# A nanobody against a winged helix-turn-helix regulator

The binder covers a largely helical, partly hydrophobic surface of a winged helix-turn-helix transcriptional regulator from Acidobacteriota. The patch includes a short helix running into a loop, a longer helix alongside it, and several charged side chains.

Target sequence: MSLPHAITAVKSRMRQVAWRGLAPFGISPQQYQLLMAMAEKEERCHGDLARCTWMDKPTASRILRALQERGLVRSEADPAHRRRVLFSLEPKGVALAEALLEFRRFMREGMERGLAGEERQRLRALLGSVMDNLDRMEAELSGPAPEKP

Starting nanobody, 125 residues: QVQLQESGGGLVQAGGSLRLSCAASGRTSRIIAMGWFRQAPGKEREFVAAINVFIDDTKYVDSVKGRFTISRDNSKNTVYLEMNSLKPEDTAVYYCGALTGFGGDIFDPEDYAYWGQGTQVTVSS

In silico complex, binder last:
């Protein structure tokens, strides 16, 4: 199995396990991801939340709106940047996020089972290198034509 | 430990109404969903309705849709089942269950870890 295929398979399986685990909570894995991002930092602009959850901005906007309609998050204008909107958890959202921290621990511990700290750190570093290579590939696809000798 | 106590059962004529209550106590922070199930004599316990304690998402068995309503109070420790337009076939012992496990199926009584003692509902024709 090639490295790109293995990464894709792991990501897909993580999503499948999260869908099953979150079923009684009545939320999606993407809602869970945004709630966890907000729980770590209470005030975040739309762009930061999309970035740290690896969502495109339209998807993040749709999910944040759904959470807002459920009374889990609120939005307000950024006092430092008037064109930005900041999101934070409502009290109902705080209660849900606290319960979801236990689910997050369940996911992390289950996935890391049998991996020593050294192995976990190495895996993170290797995935970081793959991310750097993807950044370089994207730049190459957008860059000027190669110089002629 | 979670303890559940049902109340509000009784005898009612067909077409009548009852309101069941289920009060939860103990380690209620572990509860993800609460459900109502019923058991007629000689039958297995069957799903009636359930509510998620965080977003108030509700599910009902088809035979009670439009007649029964599950709800929660602001304390999040008590759920209610408003039963309207009652029929003789609704006669059963009604049990309140609490679901605490990740991945639990709200429709499956075997996935509920905690149960009340039950309350009898009898609908006479």
């Amino acid at each position: 199995m090639s490295l790109p295929h293995a990464i894709t398979a792991v990501k897909s399986r993580m999503r499948q396990v999260a869908w099953r685990g979150l079923a009684p909570f009545g939320i999606s894995p993407q809602q869970y991801q945004l709630l966890m991002a907000m729980a770590e930092k209470e005030e975040r602009c739309h762009g930061d939340l999309a970035r740290c959850t690896w969502m495109d901005k339209p998807t993040a906007s749709r999910i944040l709106r759904a959470l807002q309609e459920r009374g889990l998050v609120r939005s307000e204008a950024d006092p430092a940047h008037r064109r930005r909107v900041l999101f934070s958890l409502e009290p109902k959202g705080v209660a849900l996020a606290e319960a979801l921290l236990e689910f997050r621990r369940f996911m992390r511990e289950g996935m890391e089972r049998g991996l020593a700290g050294e192995e976990r750190q190495r895996l993170r570093a290797l995935l970081g290198s793959v991310m750097d290579n993807l950044d370089r590939m994207e730049a190459e696809l957008s860059g000027p034509a190669p110089e002629k000798p | 430990q979670v303890q559940l106590q049902e109340s509000g059962g009784g005898l009612v004529q067909a077409g009548g109404s009852l309101r069941l209550s289920c009060a939860a106590s103990g380690r209620t922070s572990r509860i993800i969903a609460m459900g109502w199930f019923r058991q007629a004599p000689g039958k297995e316990r069957e799903f009636v309705a359930a509510i998620n304690v965080f977003i108030d998402d509700t599910k009902y068995v088809d035979s009670v849709k439009g007649r029964f309503t599950i709800s929660r109070d602001n304390s999040k420790n008590t759920v209610y089942l408003e039963m309207n337009s009652l029929k003789p076939e609704d006669t059963a012992v009604y049990y309140c269950g609490a679901l605490t496990g990740f991945g639990g199926d709200i429709f499956d009584p075997e996935d509920y870890a905690y149960w009340g003692q039950g309350t009898q509902v009898t609908v006479s024709s």

Numbering runs sequentially along each chain rather than following an antibody scheme. All structures and effects on binding described here come from computation, not from measurement.

At the start, the binder's I32 in CDR1 lies against target P24 and F25. CDR2 meets the target through N52, F54 and I55, and CDR3 through L99, F102 and G103. Each design is compared with its parent sequence, the best one up to that point.

## I55V

With I55V, predicted affinity is essentially unchanged. In CDR2, isoleucine rests on target G26 and L72, whereas valine, one carbon smaller, meets R70. The backbone of binder G103 gains a hydrogen bond to target R20, and binder N52 loses one to the F25 backbone. These exchanges may cancel out, and the parent sequence stays.

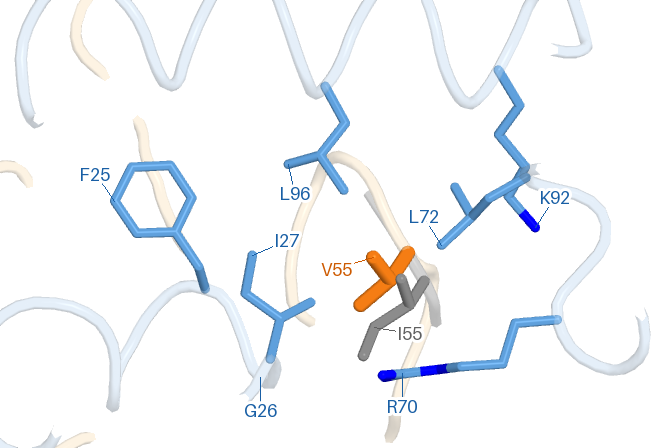
I55V near target G26, R70 and L72, with the old side chain in gray, the new one in orange and target residues in blue. Dashes in these pictures mark polar contacts in a single prediction; the text follows the consensus of the predictions, so the two can differ.

## G101P

G101P is predicted to be severely damaging. This CDR3 glycine only grazes target P24, yet the proline design cannot be placed reliably on the target. Proline restricts the backbone and removes its amide hydrogen, so it may distort the loop that presents the neighboring F102. The glycine is kept.

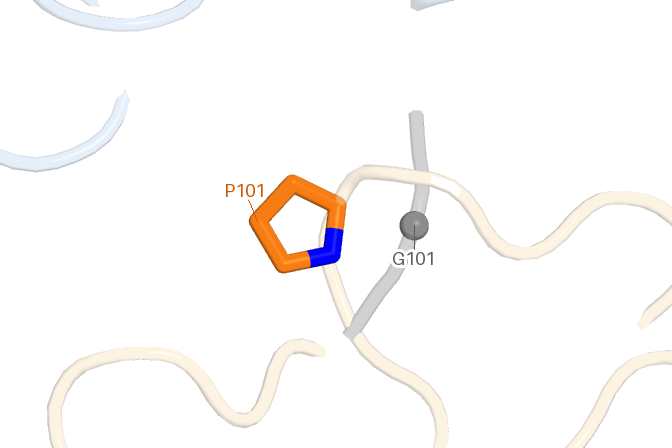
G101P laid onto the parent's pose, with no target residue close enough to draw.

## F54G

Predicted affinity falls sharply with F54G. The CDR2 phenylalanine lies against target F25, A95, L96 and A99, a nonpolar patch where small alanines leave room for a ring. Glycine offers nothing to cover it, which probably explains why no dependable complex emerges. The replacement is dropped.

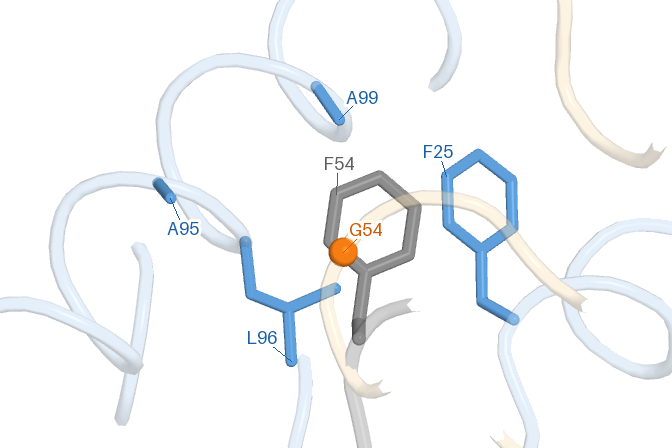
F54G beside target F25, A95, L96 and A99.

## I32N/F54L

The I32N/F54L design comes out far behind in the prediction, with no trustworthy binding arrangement. Asparagine puts a polar amide where isoleucine covered target P24 and F25. Leucine remains hydrophobic but lacks the flat ring that spanned the patch around L96. Either change could be responsible, and neither is retained.

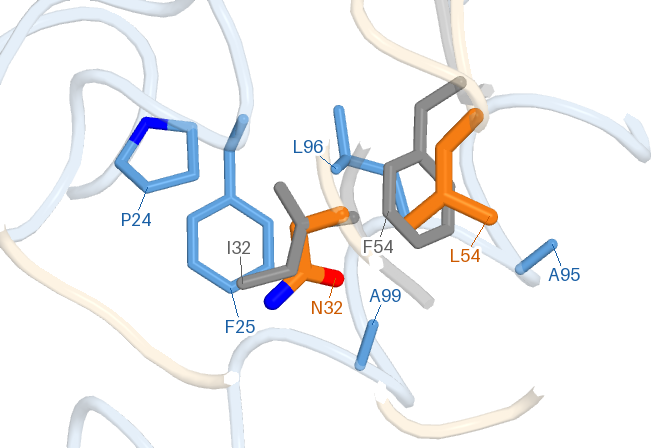
I32N/F54L with target P24, F25, A95, L96 and A99.

## N52M

N52M is expected to enhance affinity. In CDR2, asparagine touches target F25 and hydrogen-bonds to the backbone of P24 and F25. Methionine gives up those interactions and settles against G26, while binder I55 loses contact with target L72. The contacts alone do not explain the gain, though a flexible nonpolar chain may be easier to bury here than an amide. This design becomes the parent sequence.

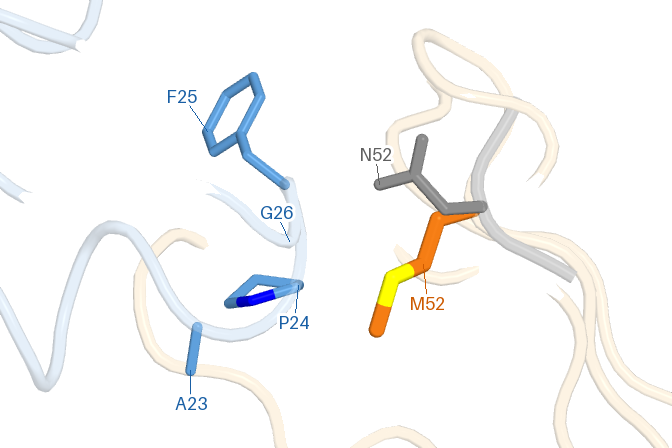
N52M next to target A23, P24, F25 and G26.

## F54Y

F54Y is predicted to be tolerated, without a clear gain. Tyrosine reaches the same target residues as phenylalanine: F25, A95, L96 and A99. The shared ring seems to do the work, with the hydroxyl adding little. The parent sequence keeps F54.

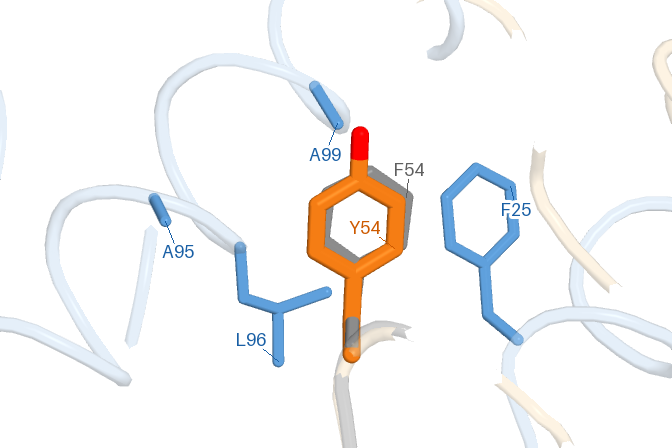
F54Y against target F25, A95, L96 and A99.

## I55V/G104R

Together, I55V/G104R come out ahead in the prediction. Valine preserves isoleucine's contact with target G26 and adds one with R70. In CDR3, arginine merely brushes target P24, as glycine did. I55V alone was neutral, but that was before N52M, so the benefit cannot be assigned to either replacement. Both enter the parent sequence.

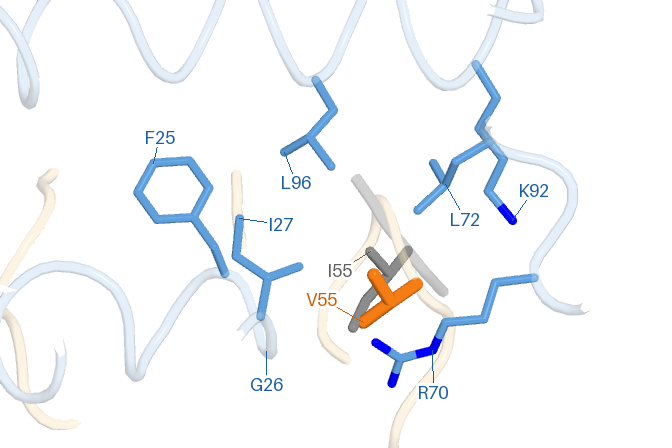
The I55V part of I55V/G104R, near target G26, R70 and L72.

## F54Y with V55 and R104

On this parent sequence, F54Y leaves predicted affinity about level. Either ring contacts target F25, A95, L96 and A99, and both residues make a backbone hydrogen bond with target K92. That bond does not need the hydroxyl, so it offers tyrosine no advantage. F54 stays.

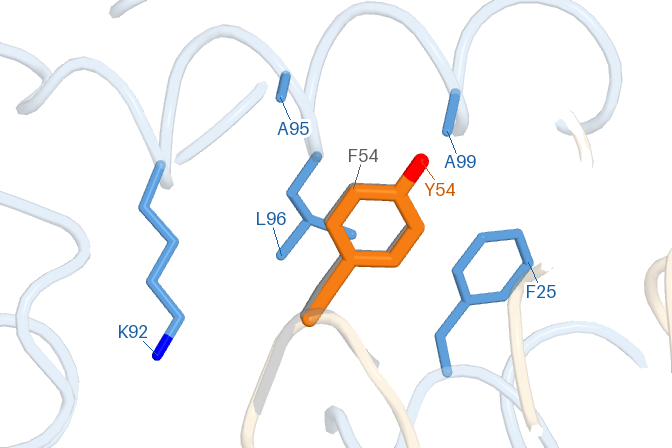
F54Y with target F25, K92, A95, L96 and A99.

## L99D

L99D is expected to reduce affinity greatly. The binder's L99, in CDR3, sits against the nonpolar ring of target P24. Aspartate is shorter and charged, making it costly to bury without a partner, and the modelled binding position becomes uncertain. Loss of the hydrophobic contact is a plausible cause. Leucine is retained.

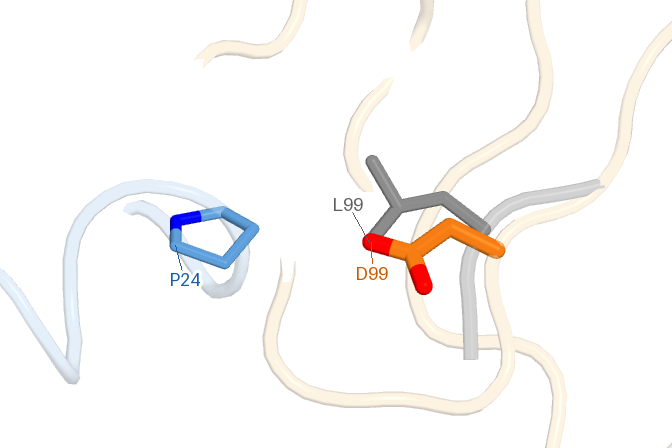
L99D laid onto the parent's pose, beside target P24.

## G101R

Predicted affinity rises with G101R. Arginine keeps glycine's marginal contact with target P24 and also comes just within reach of target E102. Attraction between the opposite charges could help, although no salt bridge is modelled. Since arginine is accepted, the earlier loss with proline more likely reflects backbone restriction than a need for glycine. R101 joins the parent sequence.

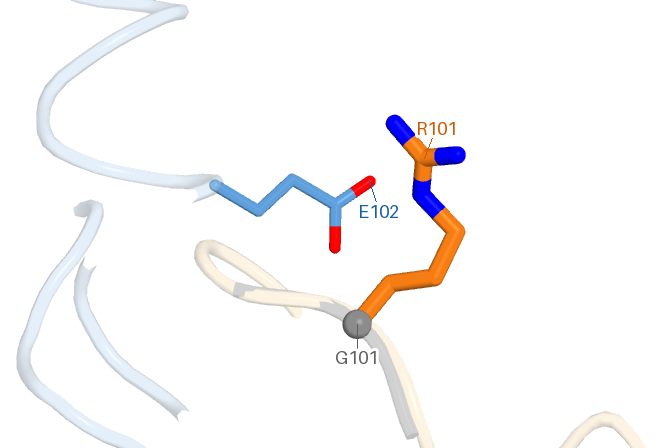
G101R near target E102.

## R104G

Restoring glycine with R104G makes little difference to predicted affinity. Both residues only skim target P24, so the arginine appears dispensable in this background. That weakens the case that it drove the earlier paired gain, although R101 has arrived since then. The parent sequence keeps R104.

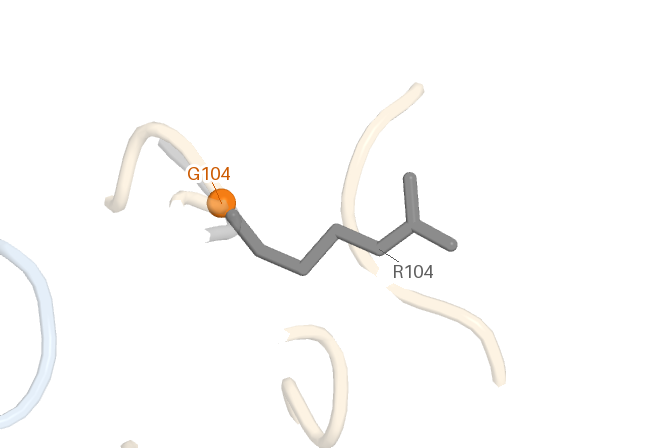
R104G, with no target residue near enough to draw.

## L99G

L99G is predicted to be highly damaging, leaving no convincing model of the complex. Glycine removes the side chain that met target P24 without introducing a charge. Taken with L99D, this suggests that the leucine itself matters, by covering the proline, supporting CDR3, or both. L99 remains.

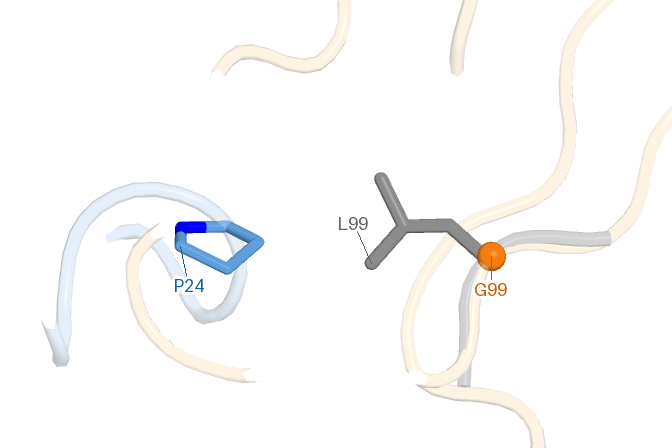
L99G overlaid on the parent's pose, next to target P24.

## F54Y with R101

With R101 present, F54Y is again neutral in the prediction. Contacts with target F25, A95, L96 and A99 are preserved, so tolerance of the hydroxyl holds across the backgrounds tried. The parent sequence is unchanged.

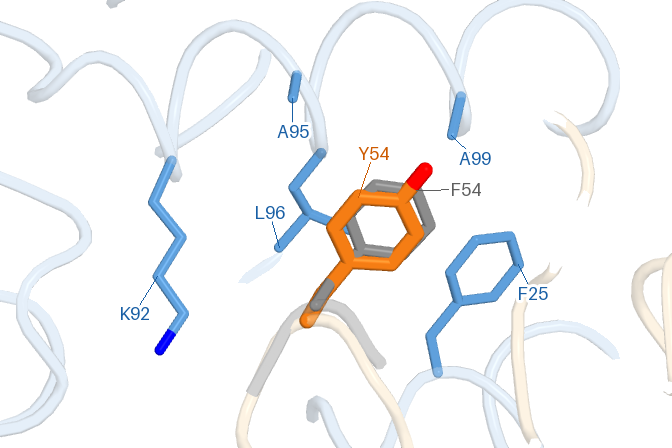
F54Y in the R101 background, facing target F25, A95, L96 and A99.

## V55I

V55I is predicted to be tolerated, with no real improvement. Isoleucine keeps the contact with target G26 and exchanges valine's packing against R70 for a backbone hydrogen bond with that residue. Meanwhile, binder F102 loses contact with target F25. Either branched side chain seems to fit, and V55 is kept.

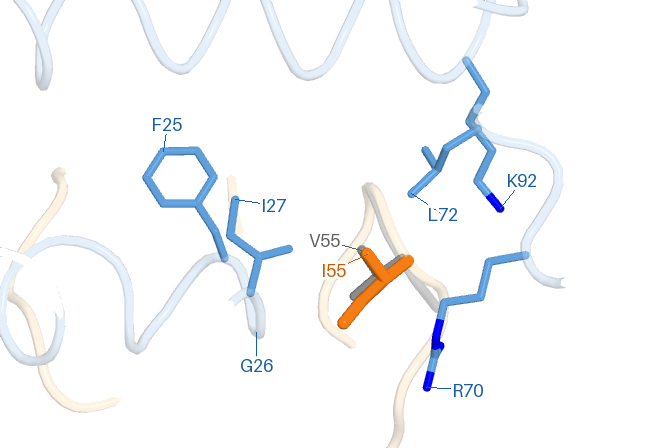
V55I near target F25, G26, R70 and L72.

## F54G with M52, V55, R101 and R104

In this background, F54G again causes a steep fall in predicted affinity. Without the ring on target F25, A95, L96 and A99, the binder has no reliable placement. The gains made elsewhere apparently cannot compensate, and F54 stays.

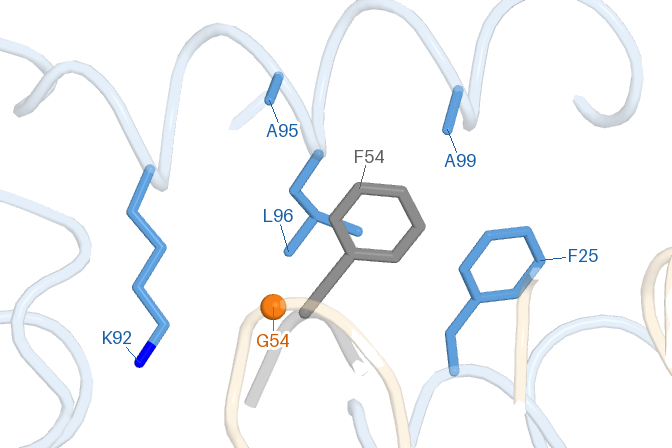
F54G laid onto the parent's pose, with target F25, K92, A95, L96 and A99.

## What the target wants from a binder

The best design carries N52M/I55V/G101R/G104R. It comes out far ahead of the start in the prediction, and its interface is modelled with confidence.

Final sequence: QVQLQESGGGLVQAGGSLRLSCAASGRTSRIIAMGWFRQAPGKEREFVAAIMVFVDDTKYVDSVKGRFTISRDNSKNTVYLEMNSLKPEDTAVYYCGALTRFGRDIFDPEDYAYWGQGTQVTVSS

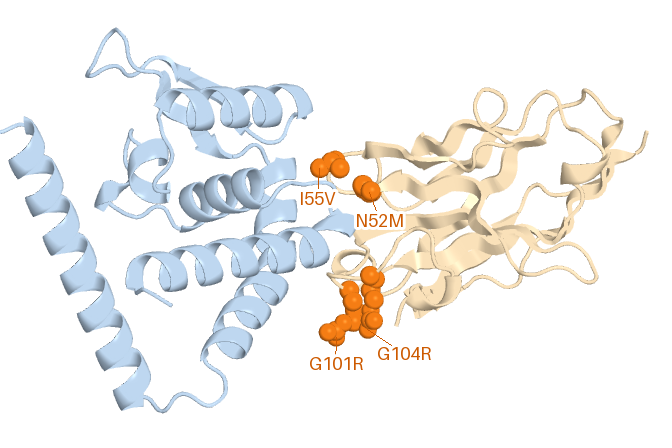
The whole final complex, with the target in pale blue, the binder in pale orange and side chains that differ from the start as orange spheres.

The predictions favor nonpolar coverage centered on target P24 and F25. The clearest preferences are an aromatic ring at binder position 54, either phenylalanine or tyrosine, and a hydrophobic side chain such as leucine at binder position 99. Methionine is favored over asparagine at 52, where it contacts F25 in the final model. Arginine is favored at 101, near target E102. Position 55 accepts valine or isoleucine, and 104 accepts arginine or glycine.

Other modelled contacts are sensible to preserve, though none is tested individually. Binder I32 covers P24 and F25, and I106 also meets P24. The binder's F102 lies against target F25, E102, F103 and F106, while G103 forms a backbone hydrogen bond with target G21. Binder D56 and D57 make salt bridges with target K92 and R70, respectively.

The predictions argue against glycine at 54, glycine or aspartate at 99, proline at 101, and the I32N/F54L combination. They favor keeping the central contacts hydrophobic and placing charged side chains near opposite charges on the target.